Researcher: The target is uracil-DNA glycosylase 1 from Bacteroides fragilis: MNVKIESSWQQRLQEEFDKPYFEKLVNFVKNEYGKAHILPPGHQIFHVFNSCPFQNVKVVILGQDPYPNPGQYYGICFSVPDGVAIPGSLSNIFKEIHQDLGKPIPNSGNLDRWVKQGVFPMNSVLTVRAHETGSHRNIGWETFTDAVIKKLSEERENLVFMLWGSYAKEKASLIDTDKHLILTAVHPSPRSADYGFFGCKHFSKANTFLRSRGIEEIDW

The starting design is a 67-residue minibinder: QSEAALLARGRALYAELPDLLLGAYRIYRNQGYSDERIFSAIYGLFDEEELRYALRFARRDYEREQQ

The two are predicted to dock like this:
Amino acid sequence: MNVKIESSWQQRLQEEFDKPYFEKLVNFVKNEYGKAHILPPGHQIFHVFNSCPFQNVKVVILGQDPYPNPGQYYGICFSVPDGVAIPGSLSNIFKEIHQDLGKPIPNSGNLDRWVKQGVFPMNSVLTVRAHETGSHRNIGWETFTDAVIKKLSEERENLVFMLWGSYAKEKASLIDTDKHLILTAVHPSPRSADYGFFGCKHFSKANTFLRSRGIEEIDW
Amino acid sequence: QSEAALLARGRALYAELPDLLLGAYRIYRNQGYSDERIFSAIYGLFDEEELRYALRFARRDYEREQQ
């Protein structure tokens, strides 16, 4: 099937778009529009792909589900638009960056500046019913986003994968550790961050790895 | 494509999925979305031009429900 997505990703993901599971996934999400308010707005479902071409990716941050409140998720995991209250997990990410690198804590939760530098924050599930956390799990999004992780692992080198929490950590098996750096920690949620997210130093560790490979660091 | 051809494609899409598209239009319209925002909220997995024309039929049927 034809999917409107940035050309470097389209070339690499067309195989998935042609599979029966993907057609079923698209039909499921289409039917959901008739039943509930679906997030993000449809034109933003693939926003992270459209914002960061395949060859520009340096650091992958993996989440599970979109934020379920309207106006928060716009296609970039953890990020919220300018002017939207910073969610607790993202606030904790900014706190760890501050402790790790000395960077000021920002007033906005908009992560577009990271994405322009090659940070790729992707959820495993790309849609949700408003106010119904996790409502689109196991409809086929995970098969698609696993294929994205596999494609990055196979065709790129010297990437950093940040895998926070037990769900994201399970995706480590898709990643070639001879080629890429995997950084794991507990999830930055307020419920878990005190058990090892704070102090993980993932942002300095990512930059040390990138620098050792001659790749421009991320200005977090 | 000509406007007549796009209108025919939009009519065909609406005829195939009338309850879905009217239901979607109703959900977003009742939340205060303009027609442009409704299109943007749904567009992405549908053909863009077919959806634009199909939503005109959804609007028509929505307005009839208000009478």
């Amino acid at each position: 099937m034809n999917v409107k997505i940035e050309s470097s990703w389209q070339q690499r993901l067309q195989e998935e778009f042609d599979k029966p599971y993907f057609e079923k996934l698209v039909n499921f999400v289409k039917n959901e529009y008739g039943k509930a308010h679906i997030l993000p707005p449809g034109h933003q479902i693939f926003h992270v792909f459209n914002s960061c071409p395949f060859q520009n990716v340096k650091v992958v941050i993996l989440g599970q589900d979109p934020y379920p409140n309207p106006g928060q998720y716009y296609g970039i995991c953890f990020s919220v638009p300018d002017g939207v209250a910073i969610p607790g997990s993202l606030s904790n990410i900014f706190k760890e960056i501050h402790q790790d690198l000395g960077k000021p804590i920002p007033n906005s939760g908009n992560l577009d500046r990271w994405v322009k530098q090659g940070v790729f924050p992707m959820n495993s599930v790309l849609t949700v019913r408003a106010h119904e956390t996790g409502s689109h799990r196991n409809i086929g999004w995970e098969t698609f986003t696993d294929a994205v992780i596999k494609k990055l692992s196979e065709e790129r080198e010297n990437l950093v994968f940040m895998l926070w929490g037990s769900y994201a950590k399970e995706k480590a098996s898709l990643i070639d550790t001879d080629k890429h750096l995997i950084l794991t920690a507990v999830h930055p949620s307020p419920r878990s961050a005190d058990y090892g997210f704070f102090g993980c130093k993932h942002f300095s560790k990512a930059n040390t790895f990138l620098r050792s490979r001659g790749i421009e660091e991320i200005d977090w | 494509q000509s406007e007549a051809a796009l209108l025919a494609r939009g009519r065909a899409l609406y005829a195939e999925l009338p309850d879905l598209l009217l239901g979607a239009y109703r959900i977003y319209r009742n939340q205060g979305y303009s027609d442009e925002r409704i299109f943007s909220a749904i567009y992405g997995l549908f053909d863009e031009e077919e959806l634009r024309y199909a939503l005109r039929f959804a609007r028509r049927d929505y307005e009839r429900e208000q009478q």

How does it sit?

Modeller: Its second and third helices and nearby loops lie against the target's V26 to F46 stretch, and binder E48 forms a salt bridge with target K4. All structures and binding effects here are computed, not measured.

Researcher: The first trial is S40→L, in helix 3, where serine's backbone hydrogen-bonds to target H43. What happens?

Modeller: It gives a predicted gain and becomes the working design. Leucine keeps that bond, rests against H43 and adds backbone-to-backbone bonds with target G42 and H43. The larger side chain may help seat the helix.

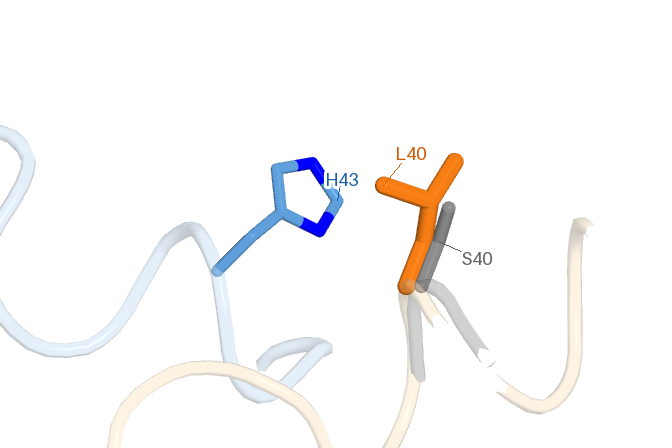
S40→L beside target H43, with the old side chain gray, the new one orange and target residues blue. Throughout, dashed lines are the polar contacts of just the one model drawn; only those that persist from model to model count as bonds in the text.

Researcher: And Y28→Q, in helix 2? Tyrosine contacts target Y33 and H37 and hydrogen-bonds to the target's I38 backbone.

Modeller: Predicted affinity is about the same, so Y28 stays. Glutamine only grazes target H37, and neighboring contacts disappear too. The contacts don't explain this tolerance.

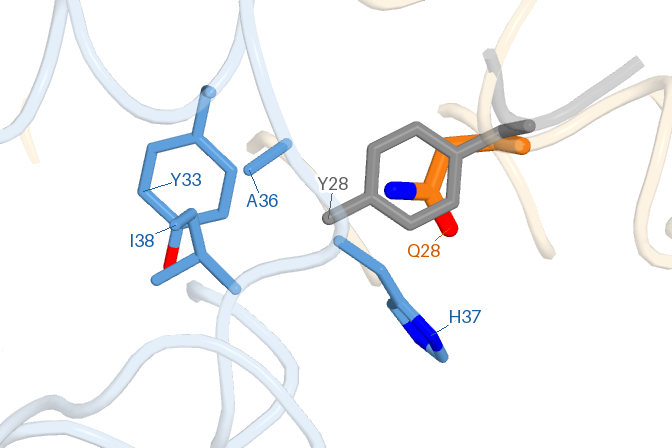
Y28→Q with target Y33, A36, H37 and I38.

Researcher: Binder I42, in helix 3, leans on target Y33. What does I42→L do?

Modeller: It brings a large predicted loss, and I42 stays. Leucine still meets that ring, but binder A24 loses it, and binder L40 loses its bond to target G42. Side-chain shape probably matters to how the helices settle.

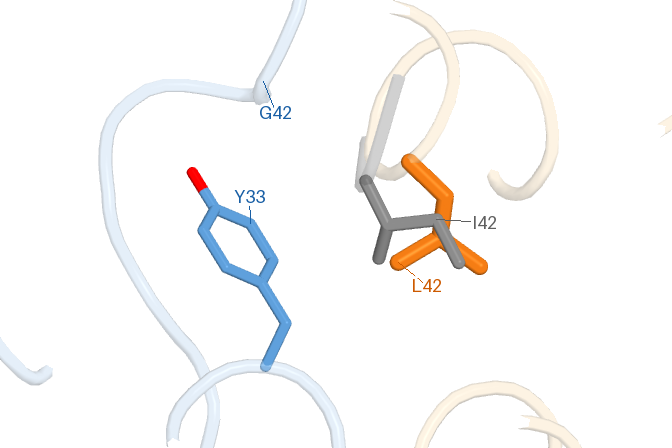
I42→L with target Y33 and G42.

Researcher: What about R29→A, in helix 2, where arginine has no lasting target contact?

Modeller: The calculation favors it, and it joins the working design. Alanine makes no lasting contact either, and binder Y33 loses its hydrogen bond to target H37. Alanine suits helices, but the contacts leave the gain unexplained.

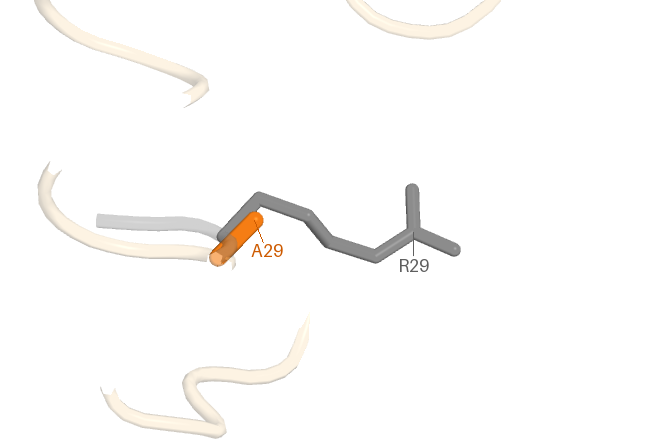
R29→A, with no target residue near enough to draw.

Researcher: Binder L45, in a loop, nestles against target V26, V29, I45 and F46, its backbone bonding to target K30. How does L45→Q fare?

Modeller: Predicted affinity is far lower, so leucine stays. No reliable binding pose emerges. A polar amide is probably a poor match for this hydrophobic patch.

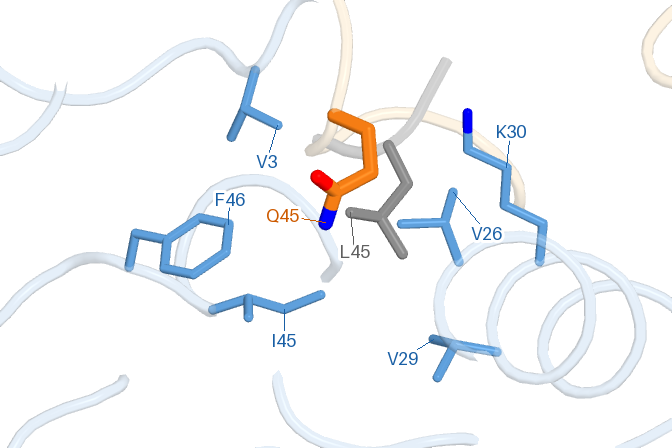
L45→Q with target V26, V29, K30, I45 and F46.

Researcher: And L45→Y, against the same patch?

Modeller: It is strongly disfavored by the calculation and is dropped. The binder again cannot be placed with confidence. Tyrosine's bulk and hydroxyl may not fit where a compact, nonpolar leucine does.

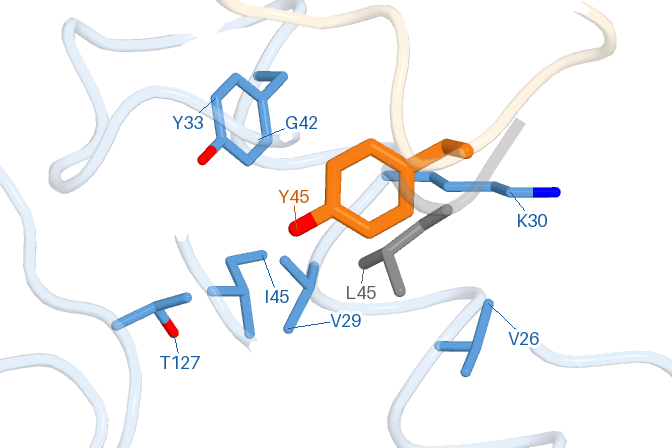
L45→Y with target V26, V29, K30, Y33 and I45.

Researcher: The binder's own Y33, in a loop, now just brushes target H37. What of Y33→N?

Modeller: That replacement is expected to reduce affinity, so tyrosine remains. Asparagine has no persistent target contact. So little contact is lost that the cause is unclear, though the ring might support the binder's loop.

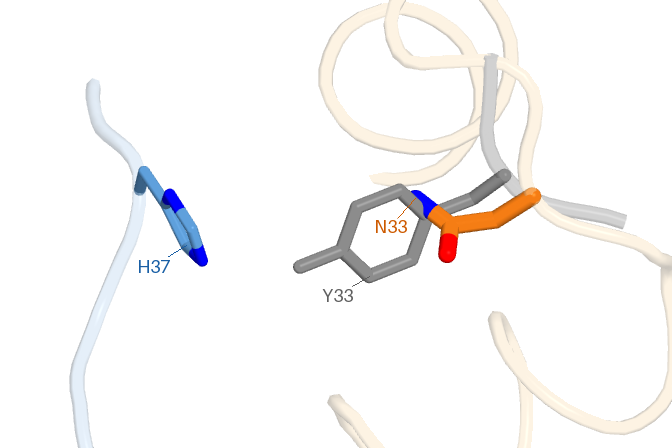
Binder Y33→N with target H37.

Researcher: Next is Y43→S. This loop tyrosine hydrogen-bonds to target K4 and lies against target H43, with which it shares a backbone bond.

Modeller: Predicted affinity is higher, and S43 is carried forward. Serine only skims target Y33, G42 and H43, so added contact isn't the explanation. A small residue may let the loop settle more easily.

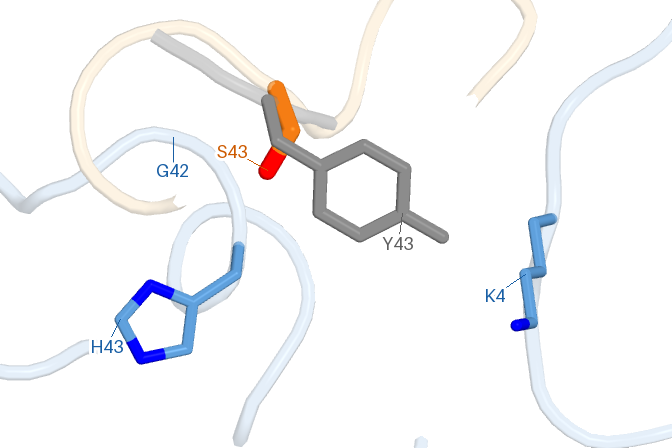
Y43→S with target K4, G42 and H43.

Researcher: In helix 2, binder L20 rests on target K30 and N31. What follows from L20→A?

Modeller: A predicted gain, so the working design takes A20. Alanine lightly touches target K30, N31, Y33 and G34. Binder L17 now reaches target K30 and binder F46 reaches target Y33, although binder L45 loses its backbone bond to K30. Removing bulk plausibly lets the neighbors close in.

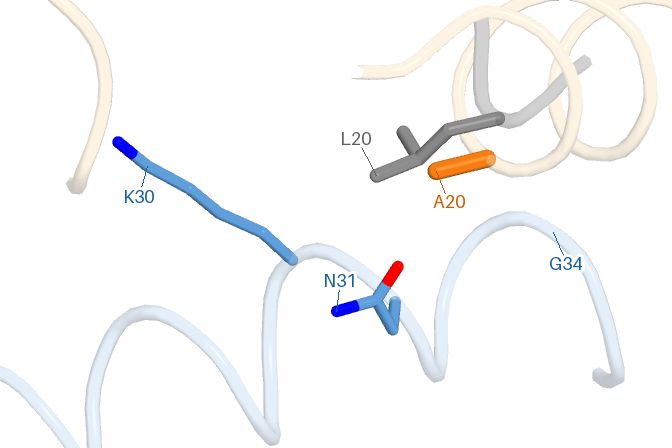
L20→A with target K30, N31 and G34.

Researcher: Binder I27, also in helix 2, lies along target K35, A36 and H37. How about I27→Y?

Modeller: The calculation disfavors it, and I27 stays. Tyrosine contacts and hydrogen-bonds to target H37 but leaves K35 and A36, while binder Y28 loses its bond to target I38. The new hydrogen bond may not repay the cost of taking a hydroxyl out of water.

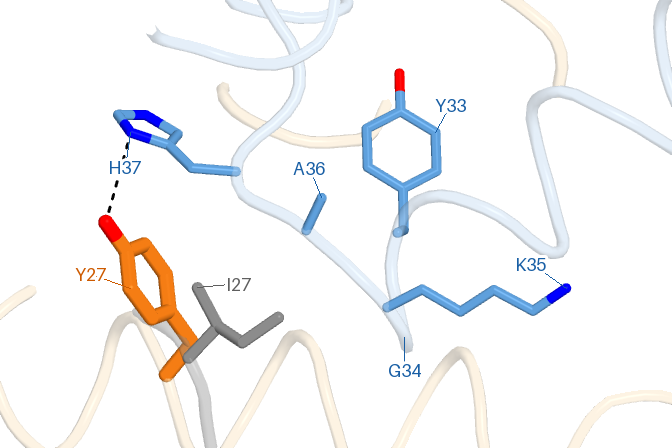
I27→Y with target K35, A36 and H37.

Researcher: What about L45→D? The leucine still sits against target V26, V29, I45 and F46.

Modeller: The predicted loss is large, and leucine is kept. The variant has no dependable pose. Burying a charge among nonpolar side chains is likely to be costly.

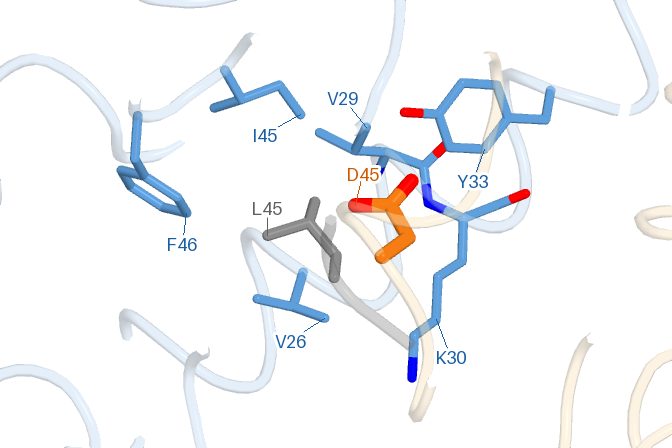
L45→D laid onto the earlier design's pose, with target V26, V29, I45 and F46.

Researcher: And I42→A, where isoleucine meets target Y33?

Modeller: It is expected to reduce affinity sharply, so I42 remains. Alanine still touches the ring, as leucine did, so contact alone doesn't explain either result. Isoleucine's particular size and branching seem to be needed.

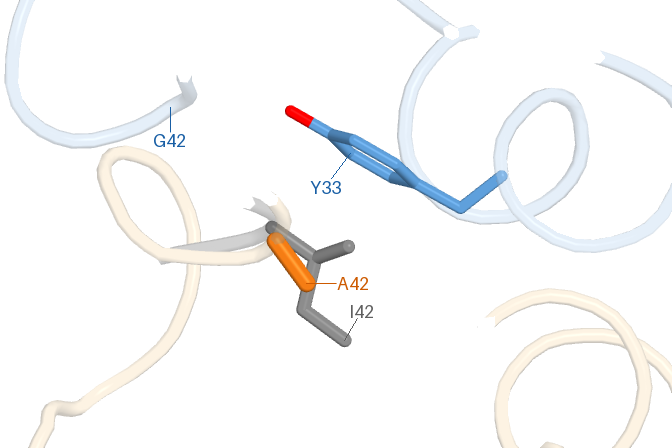
I42→A with target Y33 and G42.

Researcher: Binder L17, in a loop, contacts target K30. What does L17→F do?

Modeller: Predicted affinity is essentially unchanged, and L17 stays. Phenylalanine covers target K30 and N31, and binder A20 also meets N31. Extra nonpolar contact with these polar residues apparently adds little.

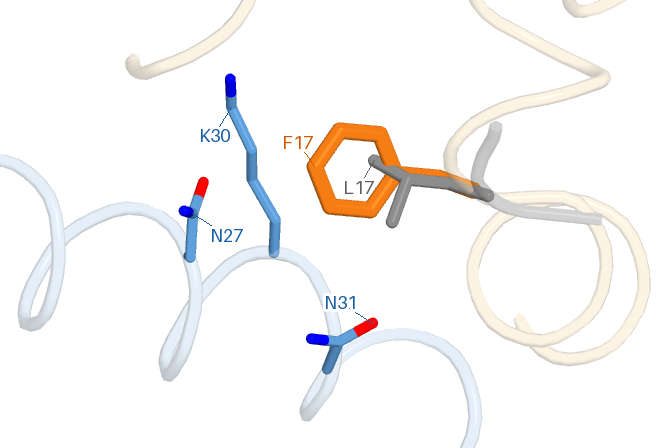
L17→F with target N27, K30 and N31.

Researcher: How does I27→E fare, replacing the isoleucine along target K35, A36 and H37?

Modeller: Predicted affinity is much lower, so it is set aside. Glutamate retains only H37, and binder Y28 loses its bond to target I38. Despite the nearby lysine, no salt bridge appears, so the charge may be partly buried without compensation.

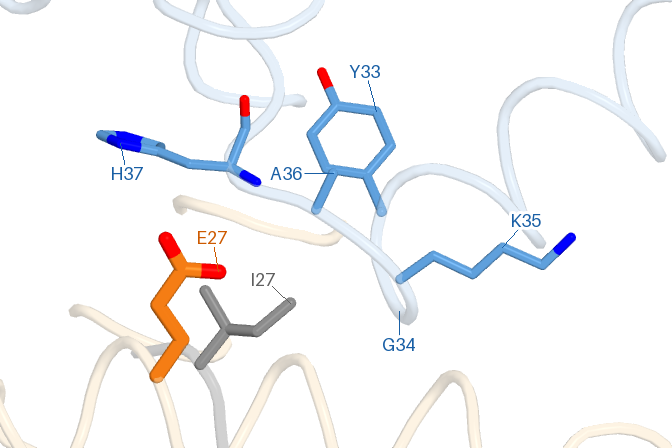
I27→E with target K35, A36 and H37.

Researcher: And I27→F, on that same stretch?

Modeller: The calculation finds little difference, and the working design keeps I27. Phenylalanine also retains only target H37, with binder Y28's bond lost. As with tyrosine, binder L45 gains contact with target W141 and binder E48 with target K4. Since all three replacements shed the same contacts, polarity probably separates them: a plain ring is tolerated, a hydroxyl costs something, and a charge costs more.

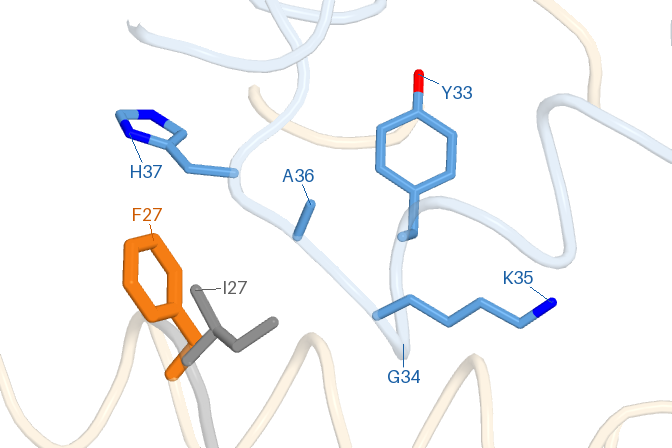
I27→F with target K35, A36 and H37.

Researcher: Which design is best overall?

Modeller: The one carrying L20→A, R29→A, S40→L and Y43→S: QSEAALLARGRALYAELPDALLGAYRIYANQGYSDERIFLAISGLFDEEELRYALRFARRDYEREQQ

Its predicted affinity is far higher than the starting design's, and its interface is modelled with confidence.

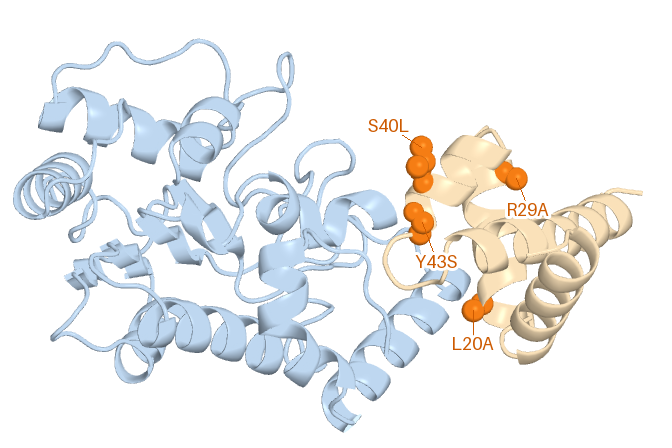
The final complex, with the target pale blue, the binder pale orange and the changed side chains as orange spheres.

Researcher: So what does this target want from a binder?

Modeller: The predictions favor leucine at binder position 45, against target V26, V29, I45 and F46, and isoleucine at 42, against target Y33. They favor a nonpolar side chain at 27, beside target H37, and leucine at 40, where the backbone bonds to target G42 and H43.

Around those anchors, they prefer small residues at binder positions 20, 29 and 43, and tyrosine over asparagine at 33, while glutamine at 28 or phenylalanine at 17 makes little difference. They disfavor polar, charged or bulky replacements at 45, reshaping or shrinking the side chain at 42, and a hydroxyl or negative charge at 27.